Mutating a minibinder against phosphoserine phosphatase

The target was a phosphoserine phosphatase from Nitrososphaerota, or possibly one domain of it. Its site comprised largely hydrophobic β-strands and the helices and loops around them.

Target sequence: MDYDTCIQVANSLPIMTGAKEACRVLKNAGWKIMAVSGGFTIITDRLKKELCIDFVYSNELIFKDGKLDDVIVNVDADKSKSAIIKINEWNEKKEDITVIVDGANDVKLFDITGFGIAFRAQDLVKDLATMTLDEKDLSKIIGLINTHYNIKLELQASV

Starting binder, 88 residues: QTIAESIFYYLKFQGFTKKEFKELLEVLKKNGLSEEDIEELSELFKENPDEIPDEDEDEDEDETEDKKALRALRKFLMGDNISFLFIR

In silico complex, binder last:
Amino acid sequence: MDYDTCIQVANSLPIMTGAKEACRVLKNAGWKIMAVSGGFTIITDRLKKELCIDFVYSNELIFKDGKLDDVIVNVDADKSKSAIIKINEWNEKKEDITVIVDGANDVKLFDITGFGIAFRAQDLVKDLATMTLDEKDLSKIIGLINTHYNIKLELQASV
Amino acid sequence: QTIAESIFYYLKFQGFTKKEFKELLEVLKKNGLSEEDIEELSELFKENPDEIPDEDEDEDEDETEDKKALRALRKFLMGDNISFLFIR
């Protein structure tokens, strides 16, 4: 598994529809953005840059002479263990945090956040979330956020 | 912790199935891990059968080995879906 092949694969992966617009709107409104990923920095560094994410927890691949030399596992199966560290470091309140969850393995994130959105999620996740969004467009969370906080963030026309 | 142990825990944390592990193992053999590391990784999977999901999904008989390797590599690099937290 060589470095150049991994980079080419990472650069070919699509970004979820509406993610860039949602992140842009929230960043412009002064929100912080965190992501927790079971994937690797070779993928998530691109996402962090393109979505203007403030912090990403992810795992690391270490290459030596273009070949895989080590794997550093930074993210537990329970993502809330990672997220709570940064939430506490930032001194942020649970009620100010919106979380996007699709898989049942991540439902513990609802325990440390105040507004949970089940996004194209398994039925178990929908039962535990505050709101559901089944549309394949992450920008639609802005309307849910507006309603929850009684605020008026605006989406721009699609670019 | 050896590289094989790190890979094993990563794959377990991400919920890789036995089929996905077998496809990835071929990628790892060709592209970086020593035979000793591959053997250790294989042994970890044998010793922990209940920790790895068993997917009985049919294989796509028309899928080339190159497509299988690419899919395995993409899954390995992506892991699970990313979880976003937005803080007001």

All structures and binding outcomes were computed, not measured. Each mutant was made from, and compared with, the best design so far, called the parent sequence. Mutated positions belong to the binder, and the partners they touch belong to the target.

The first mutant was Leu73→Ile/Phe86→Leu. Leu73, in the binder's fourth helix, had touched Met1 and Val9, while Phe86, in its strand, had lain among hydrophobic residues including Cys23, Leu26, Trp31 and Ile141. Scoring suggested essentially unchanged binding, and the parent sequence stayed. Ile73 lost Met1 and Leu86 lost Cys23 and Ile141, but leucine probably preserved enough of the nonpolar packing.

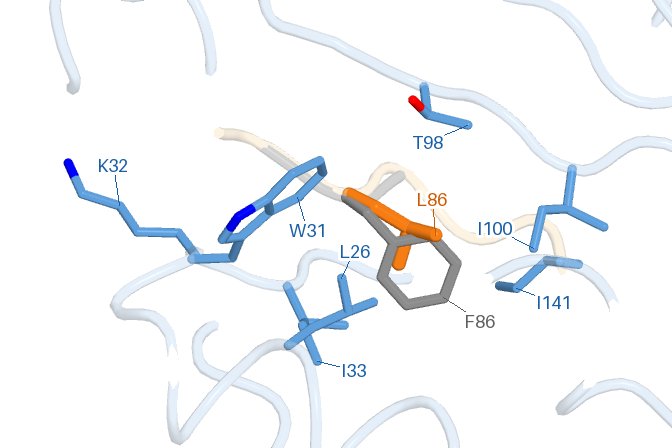
Phe86→Leu, with the old side chain gray, the new one orange, and target residues including Leu26, Trp31 and Ile100 blue. Dashes in these pictures mark polar contacts in a single prediction; the text counts only contacts that most of the models share.

In Asn31→Gln/Arg88→Phe, the second-helix asparagine had bonded to Met1 through its backbone, and the terminal arginine had rested against Trp31, Asp96 and Tyr149. The predicted binding was about level with the parent sequence, which was retained. Both replacements kept these contacts, and Phe88 added Ile151. The backbone hydrogen bonds may have mattered more here than side-chain identity.

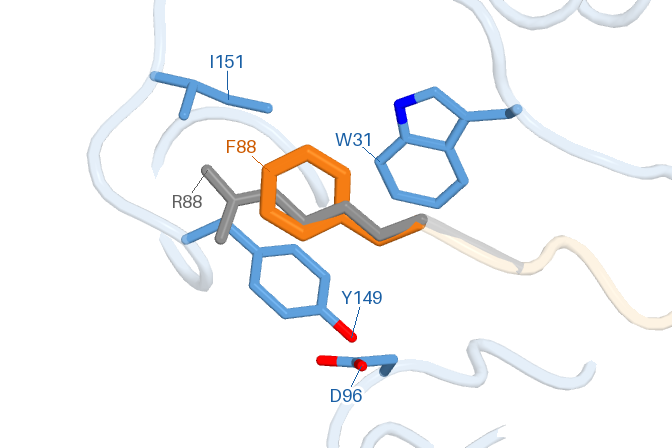
Arg88→Phe beside target Trp31, Asp96, Tyr149 and Ile151.

Tyr10→Asp/Asp80→Asn altered a first-helix tyrosine that had touched Phe40 and a loop aspartate that had hydrogen-bonded to Gly38 and formed a salt bridge with Lys79. Where these mutations were made, predicted affinity fell sharply, and they were discarded. Asp10 still reached Phe40, but Asn80 had no lasting partner. Losing the salt bridge, placing a charge against an aromatic ring, or both could have been responsible.

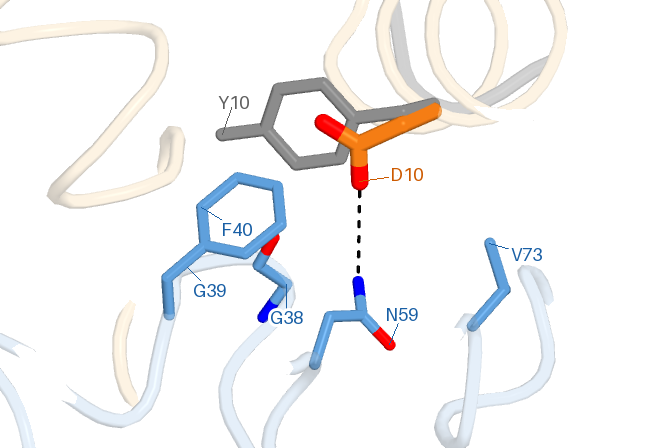
Tyr10→Asp near target Gly38, Phe40 and Val73.

Next came Ile3→Lys/Ser6→Ile/Leu85→Tyr. In the first helix, Ile3 had touched Leu68 and Asp70, and Ser6 had bonded to the Val71 backbone; in the strand, Leu85 had met Ile97 and Val99. Weaker binding was computed, and the mutant was dropped. Lys3 traded its packing for a hydrogen bond to Asp69, Ile6 touched Val71 without bonding, and Tyr85 extended to Ala83, Leu109 and Thr113. Lost helix packing or a buried tyrosine hydroxyl may have outweighed the added contacts.

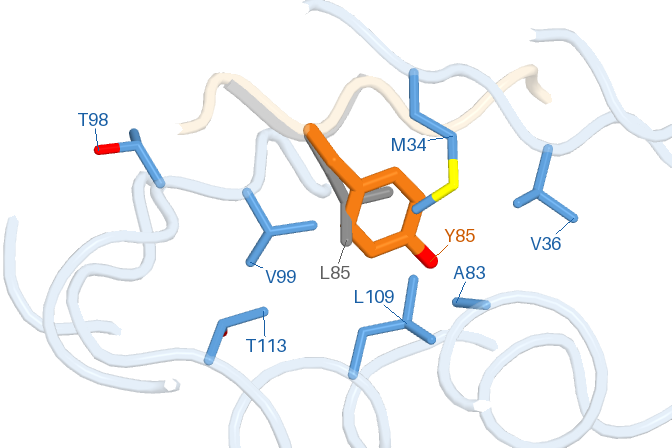
Leu85→Tyr among target Met34, Val36, Ala83 and Leu109.

Arg74→Phe/Phe76→Met changed the fourth helix, where Arg74 had lain against Val9 and Leu13, and Phe76 against Met1, Phe40 and Leu61. Scoring suggested much poorer binding, so neither was kept. Phe74 retained only Leu13 and Met76 only Met1. The ring at position 76 may have been needed to span its patch, although the two effects were not separated.

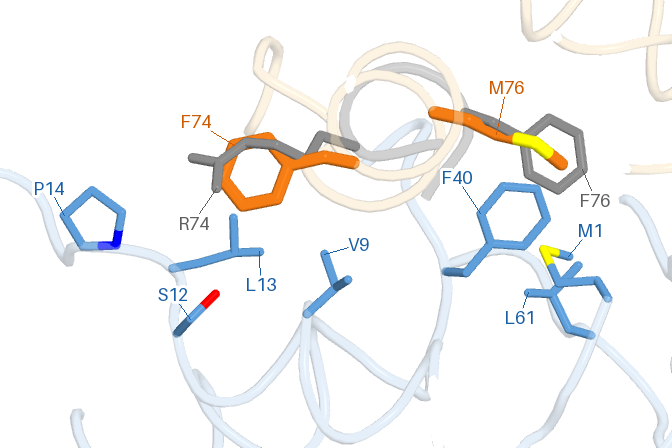
Arg74→Phe/Phe76→Met with target Met1, Val9, Leu13, Phe40 and Leu61.

In Leu73→Met/Ser83→Gln/Leu85→Trp, Leu73 had touched Met1 and Val9, the strand serine had bonded to Lys79 and Asp106, and Leu85 had met Ile97 and Val99. Predicted binding was little changed, and the parent sequence stood. Met73 added Thr5 and Cys6, Gln83 kept the Asp106 bond but merely touched Lys79, and Trp85 reached Ala83, Leu109 and Thr113. The larger side chains seemed to fit without net benefit.

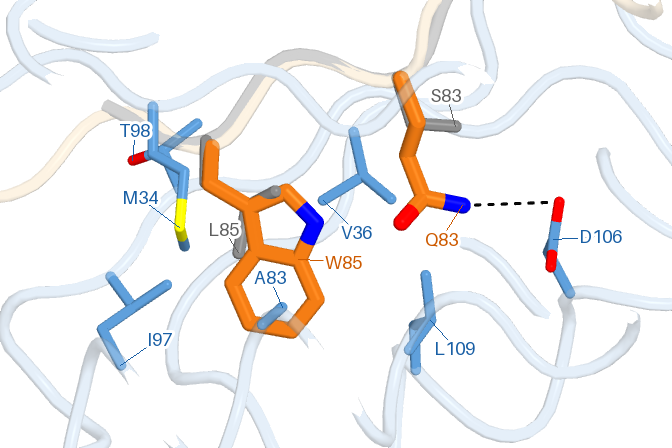
Ser83→Gln/Leu85→Trp among target Met34, Val36, Asp106 and Leu109.

Tyr10→Arg/Ile87→His replaced the tyrosine beside Phe40 and a strand isoleucine that had touched Lys32, Met34, Trp90, Glu92 and Ile97. With this pair, modelled affinity dropped steeply, and the parent sequence stayed. His87 kept the same partners, whereas Arg10 left Phe40 and only grazed nearby loops. This pointed toward position 10, though histidine's polarity could also have been costly.

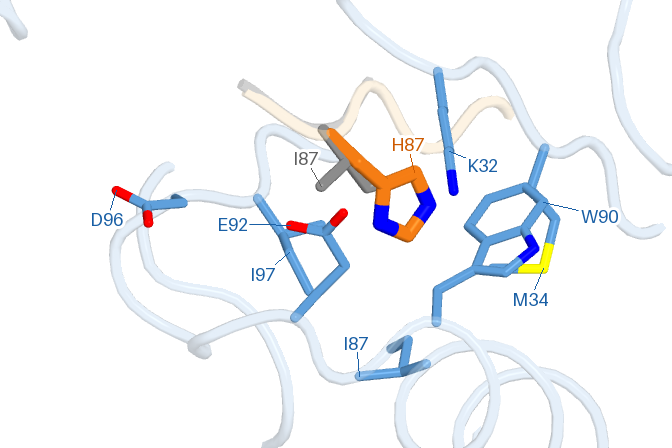
Ile87→His near target Lys32, Met34, Trp90 and Ile97.

In Asn31→Val/Phe76→Tyr, both original residues had contacted Met1, with Phe76 also reaching Phe40 and Leu61. Much weaker binding was computed, and the mutant was set aside. Val31 moved its backbone bond from Met1 to Asp2, and Tyr76 lost Leu61. The added hydroxyl perhaps suited this nonpolar patch poorly, but the shift at position 31 may have contributed.

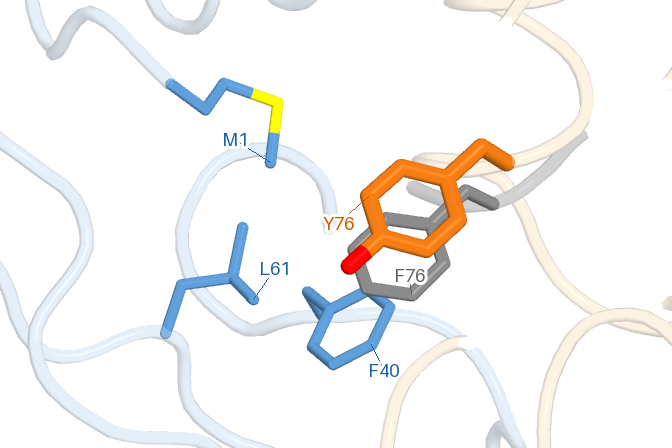
Phe76→Tyr beside target Met1, Phe40 and Leu61.

Ser6→Asn/Leu85→Phe changed the serine bonded to Val71 and the leucine lying on Ile97 and Val99. Scoring suggested practically unaltered binding, and the parent sequence remained. Asn6 preserved the hydrogen bond, while Phe85 reached further, to residues including Val36, Ala83 and Leu109. The pocket apparently had room for a ring without requiring one.

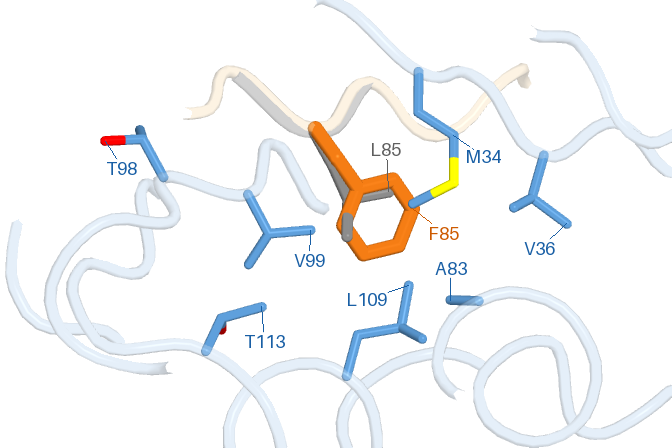
Leu85→Phe among target Val36, Ala83, Val99 and Leu109.

Phe86→Arg/Ile87→Val altered adjacent strand residues, the first enclosed by Leu26, Ile33, Ile100 and their neighbours, the second near Met34 and Trp90. The prediction was greatly weakened binding, and both were discarded. Their backbone bonds survived, but the Arg86 side chain touched only Trp31, and Val87 lost Met34. A charge in a hydrophobic pocket was the likelier cause, given that leucine had been tolerated there.

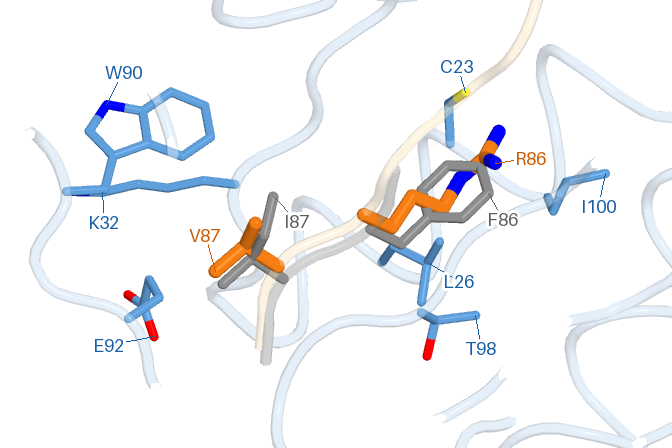
Phe86→Arg/Ile87→Val with target Cys23, Leu26, Trp90 and Ile100.

Next came Phe13→Asn/Leu33→Met/Asn81→Ser. Phe13, in the first helix, had touched Val73, Asp76 and Ala77; in the loops, Leu33 had lacked a consistent partner and Asn81 had bonded to Lys79 and Asp102. Predicted affinity climbed, and this mutant became the parent sequence. Asn13 stayed against Ala77, Met33 brushed Met1, and Ser81 kept both hydrogen bonds, while binder Tyr9 took up the Val73 contact. The first helix may have settled differently, but the contacts did not clearly explain the gain or single out one mutation.

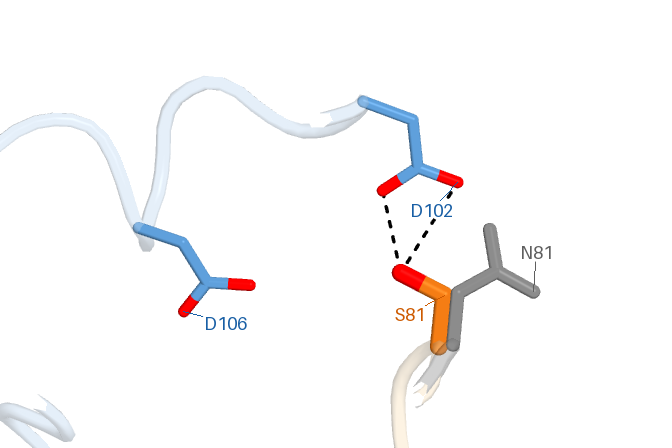
Asn81→Ser near target Asp102 and Asp106.

In Ile3→Leu/Ile87→Phe, the helix isoleucine had rested on Leu68, Asp69 and Asp70, and the strand isoleucine on Lys32, Trp90, Glu92 and Ile97. Tighter binding was computed, and both mutations joined the parent sequence. Leu3 kept the same partners, whereas Phe87 added Met34 and the target's own Ile87. The ring plausibly filled this largely nonpolar patch better. However, binder Ser6 and Tyr10 also gained contacts, so the helix mutation may have shared the credit.

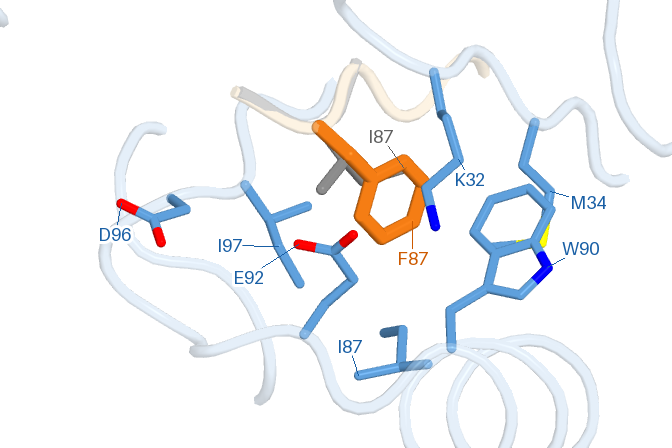
Ile87→Phe among target Lys32, Met34, Ile87 and Trp90.

Ile82→Met/Leu85→Phe changed a loop residue that had touched Ala35 and Ser37, and the leucine now lying on Met34, Ile97 and Val99. Scoring suggested similar binding, so neither was adopted. Met82 added Thr44 and Leu47, and Phe85 again extended to Leu109 and Thr113. The original side chains probably supplied enough packing already.

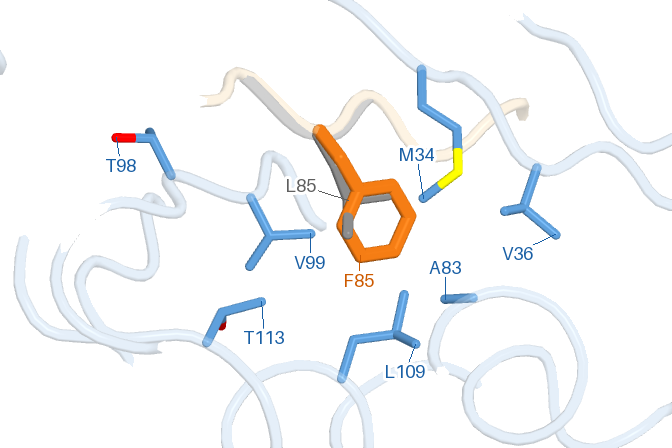
Leu85→Phe beside target Met34, Val99, Leu109 and Thr113.

In Leu73→Asp/Phe76→Leu/Phe87→Met, the two helix residues had together covered Met1, Val9, Phe40 and Leu61, and Phe87 had occupied the patch beside Trp90. Predicted binding was far below that of the parent sequence, which was kept. Asp73 made no lasting contact, Leu76 held only Met1, and Met87 lost target Ile87. All three gave up hydrophobic packing, so any could have contributed.

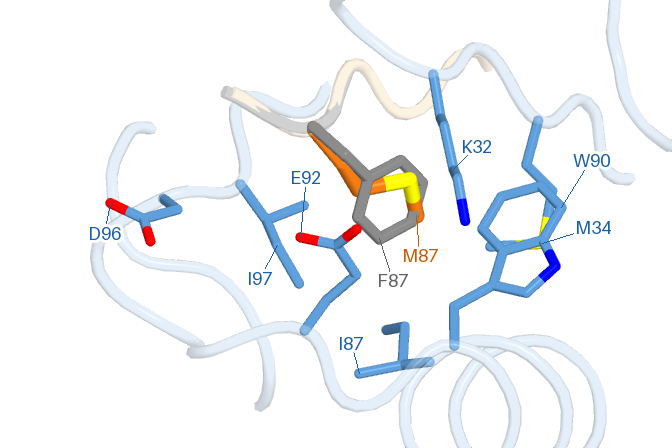
Phe87→Met near target Met34, Ile87, Trp90 and Ile97.

Ser6→Lys/Leu28→Phe replaced the serine now hydrogen-bonded to Asp70 and a second-helix leucine touching Met1. Modelled affinity was roughly preserved, and the parent sequence stayed. Lys6 formed a salt bridge with Asp70 and Phe28 still met Met1, while binder Tyr10 lost Val71 and Val73. The new charge pair may merely have offset that loss.

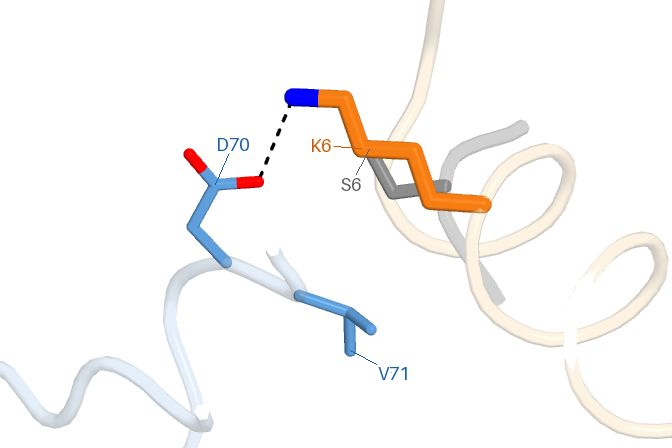
Ser6→Lys beside target Asp70 and Val71.

In Ser6→Lys/Leu85→Phe, the serine had contacted Asp70 and Val71, and the leucine Met34, Ile97 and Val99. Computed binding was about the same, and neither mutation was carried forward. The salt bridge and the longer reach of Phe85 both reappeared, but Phe85 lost Ile97 and binder Tyr10 again lost its valine contacts. Gains and losses apparently balanced.

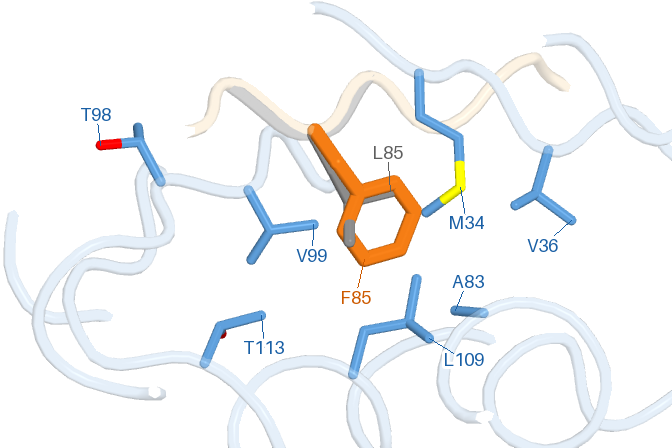
Leu85→Phe with target Met34, Val36, Ala83 and Val99.

The best design overall carried Ile3→Leu/Phe13→Asn/Leu33→Met/Asn81→Ser/Ile87→Phe. It was predicted to bind better than the starting binder, with a confidently modelled interface.

Final sequence: QTLAESIFYYLKNQGFTKKEFKELLEVLKKNGMSEEDIEELSELFKENPDEIPDEDEDEDEDETEDKKALRALRKFLMGDSISFLFFR

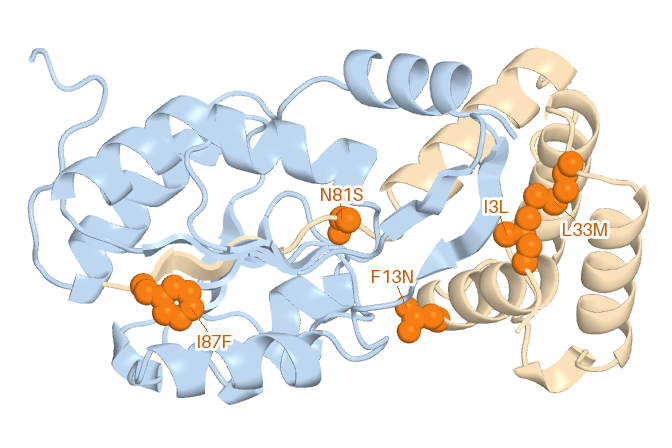
The final complex, with the target pale blue, the binder pale orange, and side chains that differ from the start as orange spheres.

The predictions favored a binder whose residues 83 to 87 paired with the target's strands through backbone hydrogen bonds and presented hydrophobic side chains at 84 to 87. Phenylalanine or leucine served at 86, the best design had phenylalanine at 87, and leucine sufficed at 85, where larger rings brought no evident gain. Around this strand, they favored a nonpolar residue at 73, Phe76 and Tyr10 against target Phe40, Asp80 paired with target Lys79, and an aliphatic residue at 3. Position 6 accepted several polar side chains, and 88 accepted arginine or phenylalanine. The changes to avoid, each seen only alongside other mutations, were charges at 3, 10, 73 or 86, replacement of Phe76, and loss of the charge at 80.